# A nanobody interface with a Flavobacteriaceae SGNH/GDSL hydrolase

The target is an SGNH/GDSL hydrolase family protein from Flavobacteriaceae.

Target sequence: MAQQTYLALGDSYSIGEGLKIEKSWPFQLVKSLNSKGFNFDSPNIIAKTGWRTDELIQAIDEKLDDEKQFDLVSLLIGVNNQYQEKSLGQYKREFKELLETAILKSKHKKKGVFVVSIPDYGVTPFAKEKEKTNAIEDLKRYNKFAQKQCQKYGVAFYDITELSAELSQNDDMLIEDRLHPNAKQYGAWVDSFLGNVLEQMNNE

Starting nanobody sequence: QLQLVESGGGLVQAGGSMRLSCAASRNIEDYEVGWHRQAPGKQRELVAKIMNTNTKYADSVKGRFTISRDNTKNTVYLQMNSLKVEDTAVYYCAASYGLSVPGYWGQGTQVTVSS

Predicted complex (target, then binder):
């Protein structure tokens, strides 16, 4: 049985800030896929807390050979473009570039790629203390663009933003920073889209 | 690895002024940088912070303290005016990159305000 490979591209929401890496949602996803009869290796994660779209582009160029491809590729990026007050235009241009790169890094092209929506940190206790009232509306625009681009390219888009917002109203589903999901919330994300990923992998 | 070094602390009489500096080991333009303080027996509290041109101040220092930055010198300043005895604390510079809590801290500088 050939070993299957997964590339997860992102930021703090992919590396699992504040958690052991094995508790991040990419690792939880692989565990769930393997429990269903797949043979994935540990996720290859290119992600770092604080990364914007431009920094992720640079990291992919530095860390991956042009020829390297994966059976599954995920993308979750853009919150730091908003948080660091970079332009929506920069996000739009660079998200499109990252989506195209994700497709090229997939052995199955668009069919092996999925995008996860940006969680709405604007509802968290952290965001209330920081007076980041504009994040909610900004992230709606970011996620709308990402969804439309995924539709255009035929790439799966898994929207966890409302789920995450519901779970992030209090500390029960957040780590100690009162901002980032804990392992239980990431598990809820995976549970919400696992069936769709199984369908993607079975149709390859 | 970002390093932060505070300077400018010391003894000052109530009503006086003092300027703290936080020198960073590299460019900090994209960081959120803040000053925190910890008085004896108290928890550390945010005093002021800056990202780009946006600033925020604790209510207890509004109108008396000003945070500013000079990206060409990789330095953030805290100008403290009309100092009060209750401003006595160790002042720490802290920085975060992106959507996160501060991950980089200086060693602190003592500010003592005498009556």
């Amino acid at each position: 049985m050939a070993q299957q490979t997964y590339l997860a591209l992102g930021d703090s929401y992919s590396i699992g800030e504040g958690l052991k890496i094995e508790k991040s949602w990419p690792f939880q996803l692989v565990k769930s896929l393997n429990s269903k009869g797949f043979n994935f290796d540990s996720p290859n994660i290119i992600a770092k807390t604080g990364w914007r779209t431009d920094e992720l582009i640079q990291a992919i160029d530095e860390k991956l050979d042009d020829e390297k491809q994966f059976d599954l590729v995920s993308l979750l990026i853009g919150v730091n473009n908003q948080y660091q007050e970079k332009s929506l235009g920069q996000y739009k241009r660079e998200f499109k570039e990252l989506l195209e790169t994700a497709i090229l890094k997939s052995k199955h092209k668009k069919k092996g790629v999925f995008v996860v929506s940006i969680p709405d940190y604007g509802v968290t206790p952290f965001a209330k203390e920081k007076e980041k009232t504009n994040a909610i509306e900004d992230l709606k625009r970011y996620n709308k663009f990402a969804q439309k681009q995924c539709q255009k390219y035929g790439v799966a888009f898994y929207d966890i933003t409302e789920l995450s917002a519901e779970l992030s109203q209090n500390d029960d589903m957040l780590i100690e920073d009162r901002l980032h999901p804990n392992a239980k919330q990431y598990g809820a994300w995976v549970d919400s889209f696992l069936g769709n990923v199984l369908e993607q992998m079975n149709n390859e | 690895q970002l390093q932060l070094v505070e300077s400018g602390g010391g003894l000052v009489q109530a009503g006086g002024s003092m300027r703290l500096s936080c020198a960073a080991s590299r460019n900090i333009e994209d960081y959120e940088v803040g000053w925190h303080r910890q008085a004896p027996g108290k928890q550390r509290e945010l005093v002021a912070k800056i990202m780009n041109t946006n600033t925020k101040y604790a209510d207890s220092v509004k109108g008396r303290f000003t945070i500013s930055r000079d990206n060409t010198k990789n330095t953030v300043y805290l100008q403290m005016n009309s100092l009060k005895v209750e401003d006595t604390a160790v002042y720490y510079c802290a920085a975060s990159y992106g959507l996160s809590v501060p991950g980089y801290w200086g060693q602190g500088t003592q500010v003592t305000v005498s009556s």

The site spans helices and loops. It combines a hydrophobic patch (target Y13, V79, Y83, Y121, F126 and L179) with polar surfaces around target R52 and E55, Q84 to K86, and E129 to K132. The starting binder places CDR3 on the patch and CDR2 beside target Q84 and E85, while its CDR1 residue D30 forms salt bridges with target R52 and K86.

Numbering is sequential along each chain and follows no antibody scheme. All structures and outcomes are computational predictions, untested by experiment.

## CDR2 and the hydrophobic patch

The first mutant combines binder changes N52->T and V101->P. In CDR2, N52 hydrogen-bonds to target E85, and in CDR3, V101 rests against target F126 and D177. The pair outperforms the starting design in silico, and both changes are kept. P101 retains the valine's partners, whereas T52 loses the hydrogen bond and only grazes target Q84. Proline may stiffen CDR3 usefully, but the contacts do not explain the gain, and neither change can be credited alone.

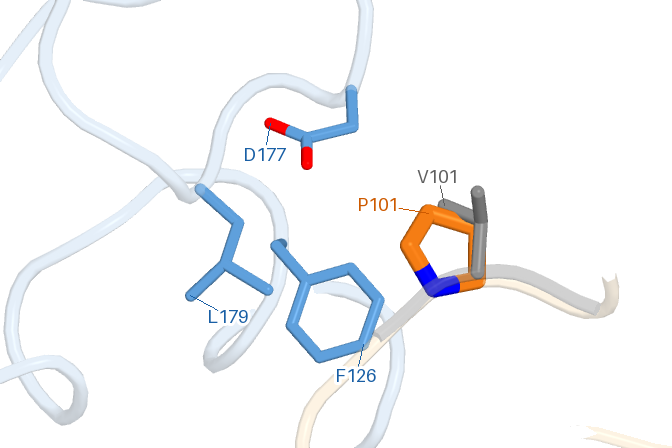
Binder V101->P beside target F126, D177 and L179, with the old side chain gray, the new one orange and target residues blue. Only one of the repeated predictions is pictured each time, with dashes for its possible hydrogen bonds; a bond that most other predictions lack is treated as absent in the text.

N54->S shortens a binder side chain that lies against target E85 and hydrogen-bonds to it. Predicted affinity is higher, and the serine joins the best design so far. S54 bonds to E85 through both backbone and side chain. The backbones of binder T52 and T53 now bond to it too, and T52 also reaches the backbone of target Q84. The smaller residue probably lets the loop settle around the glutamate.

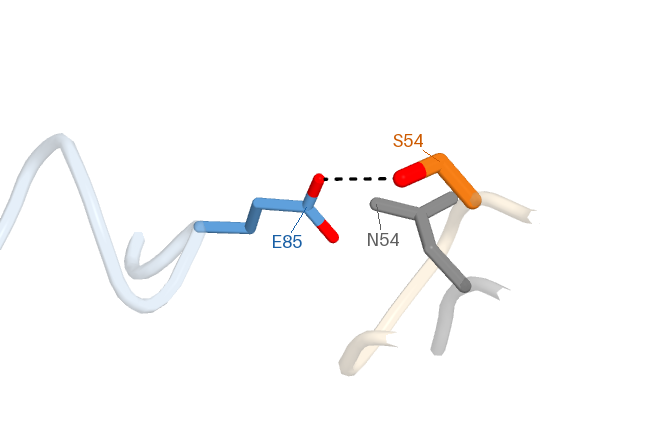
Binder N54->S beside target E85.

M51->H and L99->V alter two binder loops together. M51 lies against target Q84 and E85, while L99 contacts target Y13, V79, Y83, Y121 and L179 and bonds through its backbone to target N80. By the model, this mutant is far less likely to bind, and it is dropped. No reliable pose emerges. Valine may be too short for the patch, or histidine too rigid to replace methionine.

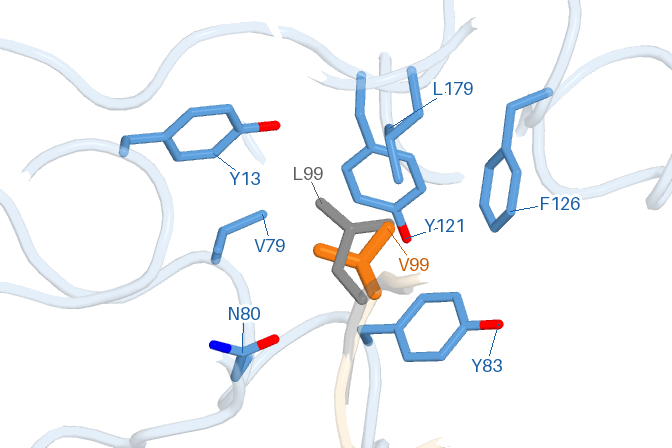
Binder L99->V among target Y13, V79, N80, Y83, Y121, F126 and L179.

## Along the CDR3 loop

Binder P102, which has no consistent contact with the target, undergoes the change P102->Y. This is predicted to strengthen binding and is carried forward. Y102 lies against target K130, where its ring plausibly covers the lysine's long aliphatic stem and extends the interface.

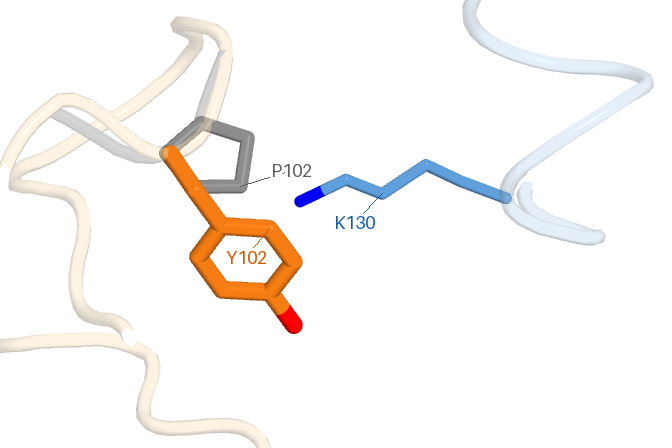
Binder P102->Y beside target K130.

The next mutant pairs G98->N with the reversion P101->V. Binder G98 brushes target G50, N80, Y83 and Q84, and P101 rests on target F126 and D177. The combination is computed to be strongly unfavorable, so neither change stays. N98 presses against target T49 and G50, while V101 keeps the proline's partners. Binder Y97 gains contact with target Q84 but stops packing against E55, and binder L99 loses target F126. A side chain at position 98 may displace its neighbors, although the reversion could also contribute.

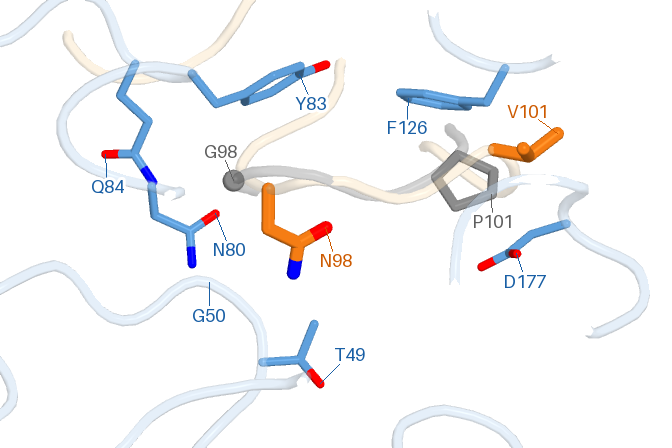
Binder G98->N and P101->V with target T49, G50, N80, Y83, Q84, F126 and D177.

## Around target E85 and K130

E32->V and M51->G change the binder's CDR1 and CDR2. E32 has a hydrogen bond to target Y83 and a salt bridge to target K130, and M51 leans on target Q84 and E85. The mutant underperforms by a wide margin in silico and is discarded. The model cannot place it with confidence. Valine lacks the carboxylate and glycine lacks any packing side chain, so either loss could be responsible.

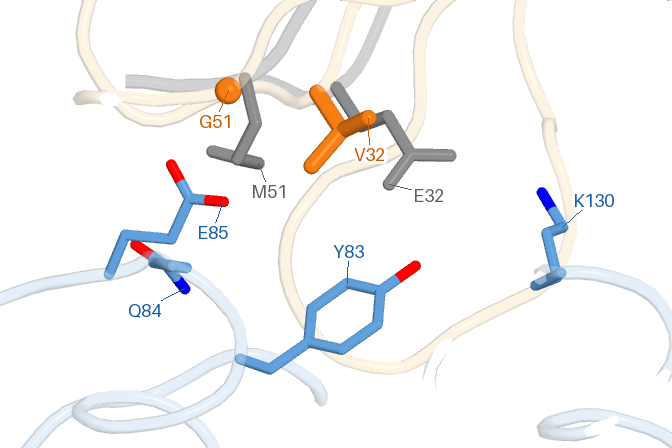
Binder E32->V and M51->G near target Y83, Q84, E85 and K130.

M51->N replaces the same methionine, now together with T52->K. Binder T52 hydrogen-bonds to the backbone of target Q84 and, through its own backbone, to target E85. Predicted affinity is much lower, and the best design so far stands. N51 only skims target E85 and K132, and K52 brings its positive charge close to target K86. Binder T53 and S54 lose their backbone bonds to E85, and binder E32 loses its bond to target Y83. Poorer packing and repulsion may together unseat the loop.

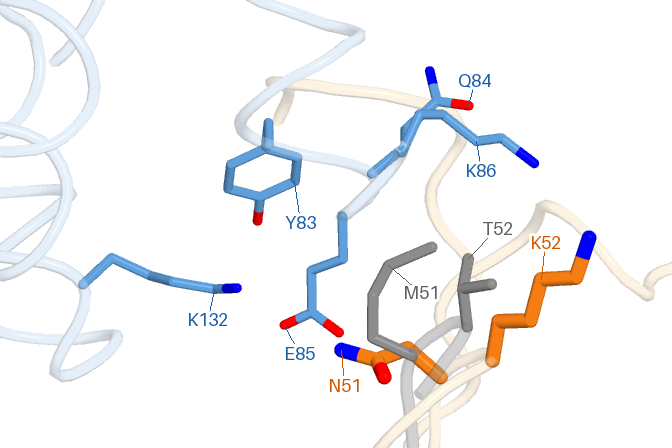
Binder M51->N and T52->K near target Y83, Q84, E85, K86 and K132.

K49->W exchanges a binder lysine that hydrogen-bonds to the backbone of target K130. The change is computed to be favorable and is retained. W49 keeps that bond and adds packing against target K130 and E131, while binder Y102 gains a hydrogen bond to K130. The backbone bond from binder T52 to target E85 lapses, as does the contact of binder P101 with target F126. A broad, neutral ring that can still donate a hydrogen bond probably suits this lysine-bearing surface better than another positive charge.

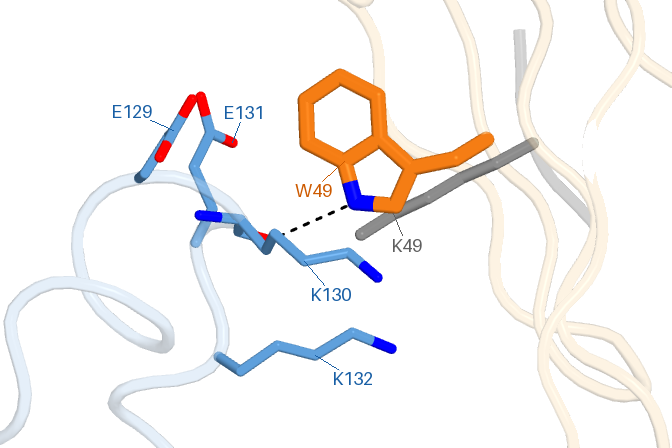
Binder K49->W beside target E129, K130, E131 and K132.

## CDR3 between target G50 and the patch

M51->L and Y97->L introduce two leucines into the binder. M51 contacts target Y83, Q84 and E85, while Y97 lies on target G50 and E55 and hydrogen-bonds to R52 and E55. The pair is predicted to weaken binding greatly and is not adopted. Of the methionine's partners, L51 keeps only E85, and L97 makes just glancing contact with target G50 and Q84. Binder E32 also loses a salt bridge to target K132. Leucine cannot supply tyrosine's hydrogen bonds, but the reduced packing at position 51 may matter as well.

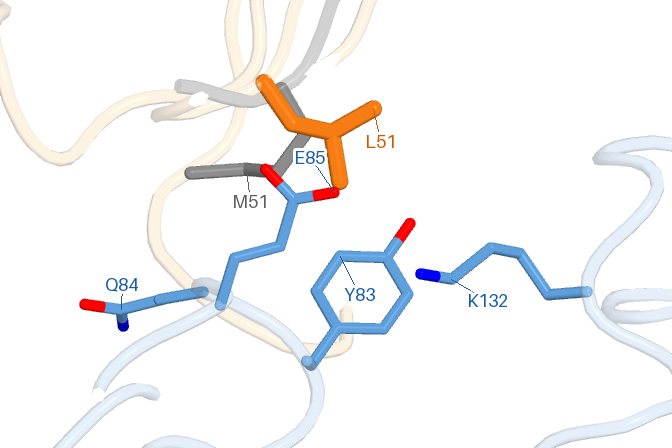
Binder M51->L near target Y83, Q84, E85 and K132.

G98->N now appears alone, replacing the binder glycine that lightly touches target G50, N80, Y83 and Q84. In silico it severely underperforms the best design so far, and glycine stays. N98 packs against target G50, N80 and Q84, with hydrogen bonds to Q84 and the G50 backbone, so the new contacts do not explain the decline. Both mutants carrying this asparagine fare poorly, suggesting that the loop needs glycine's small size or backbone freedom.

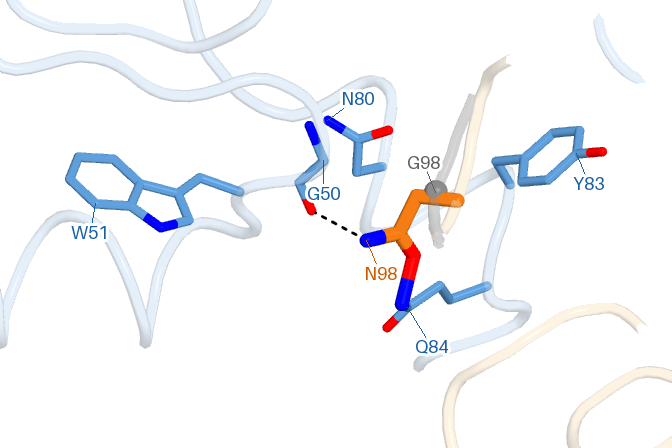
Binder G98->N among target G50, W51, N80, Y83 and Q84.

L99->Q puts an amide where the binder's leucine contacts the whole hydrophobic patch. Predicted affinity falls sharply, and the change is rejected. Q99 preserves much of the packing and adds hydrogen bonds to target Y13 and H180, but it loses target F126, and binder W49 loses its contacts with target K130 and E131. The new bonds probably cannot repay the cost of stripping water from a polar group in nonpolar surroundings.

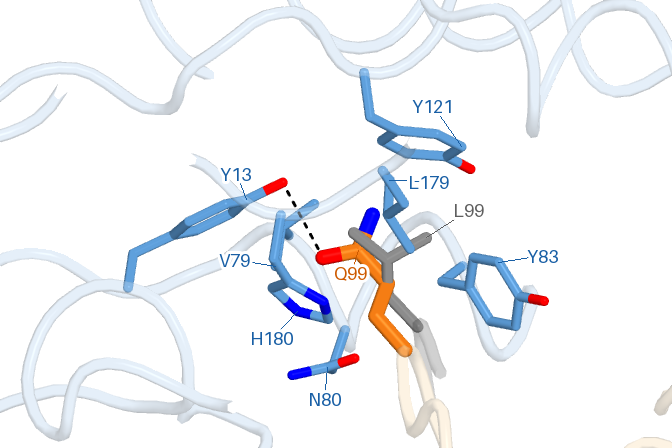
Binder L99->Q among target Y13, V79, N80, Y83, Y121, L179 and H180.

## The polar flanks

S54->H and Y57->N both fall in the binder's CDR2. S54 hydrogen-bonds to target E85, and Y57 has only faint contact with target E131. The model makes this mutant less likely to bind, and it is set aside. H54 rests against E85 without the hydrogen bond, and N57 has no persistent partner. This fits a preference for a small polar residue at position 54, though the effect of losing Y57 is not separated.

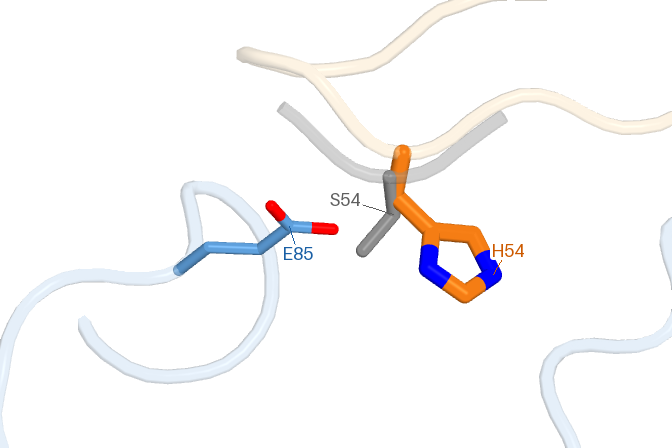
Binder S54->H beside target E85.

T52->Y and P101->R enlarge two binder side chains. T52 bonds to the backbone of target Q84 and touches E85, while P101 sits against target D177. Together the changes are computed to be unfavorable, and neither is kept. Y52 still touches E85 but lacks the Q84 bond, and binder T53 loses its backbone bond to E85. R101 contacts D177 without forming a salt bridge. The added bulk may disturb CDR2 while bringing no compensating charge pair in CDR3.

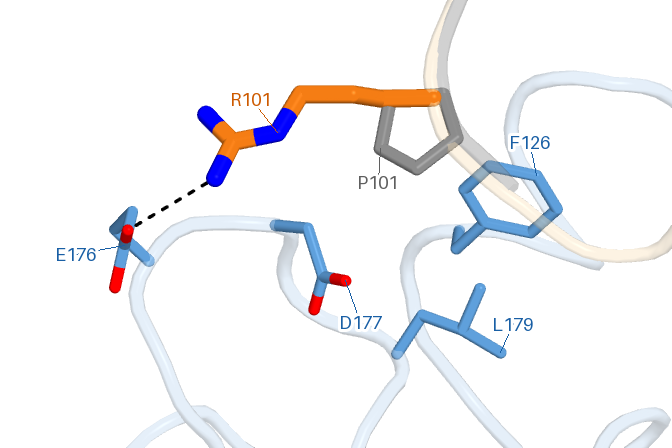
Binder P101->R near target F126, E176, D177 and L179.

Y97->P removes the binder ring that covers target G50 and E55, along with its hydrogen bonds to R52 and E55. Predicted affinity is lower, so tyrosine remains. P97 makes only a backbone hydrogen bond to target Q84, which apparently cannot replace the lost packing and polar contacts.

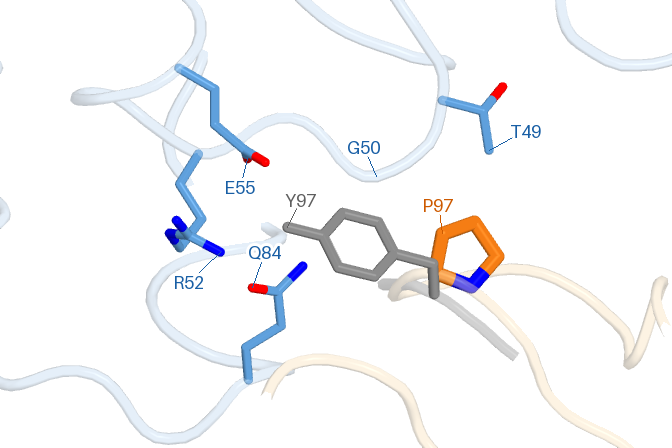
Binder Y97->P with target T49, G50, R52, E55 and Q84.

Y97->K places a positive charge at the same binder position, where tyrosine engages target G50, R52 and E55. The change is predicted to weaken binding and is left out. K97 forms a salt bridge with E55 and bonds to the G50 backbone, but it also approaches the positive R52. Elsewhere, binder K56 gains a salt bridge to target E131, while binder W49 loses target K130 and E131. Repulsion and lost aromatic packing likely outweigh the new charge pairs.

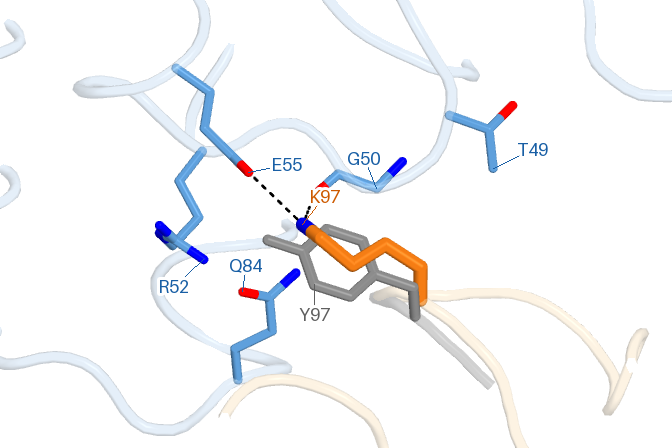
Binder Y97->K with target T49, G50, R52, E55 and Q84.

## The interface as a whole

The best design overall carries K49->W, N52->T, N54->S, V101->P and P102->Y. It far outperforms the starting nanobody in silico, and its interface is predicted with confidence.

Final sequence: QLQLVESGGGLVQAGGSMRLSCAASRNIEDYEVGWHRQAPGKQRELVAWIMTTSTKYADSVKGRFTISRDNTKNTVYLQMNSLKVEDTAVYYCAASYGLSPYGYWGQGTQVTVSS

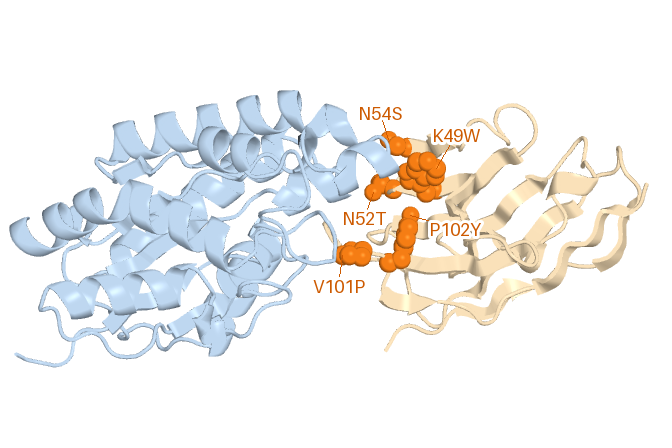
The final complex, with the target pale blue, the binder pale orange and side chains that differ from the start as orange spheres.

In CDR3, the predictions favor a binder with leucine at 99 for the hydrophobic patch, glycine at 98, and tyrosine at 97 to hydrogen-bond with both target R52 and E55. They favor aromatic residues at binder positions 49 and 102 around target K130, and a small hydroxyl side chain at 54 beside target E85.

Binder E32, M51, T52 and P101 also appear worth keeping, although the evidence for each comes only from paired changes. Binder D30 retains its salt bridges but is never varied. The predictions disfavor a polar residue in the patch, added bulk at binder position 98, and probably large side chains at 52 and 54 or positive charges beside target R52 and K86. Extra hydrogen bonds alone do not make a design more likely to bind in the model.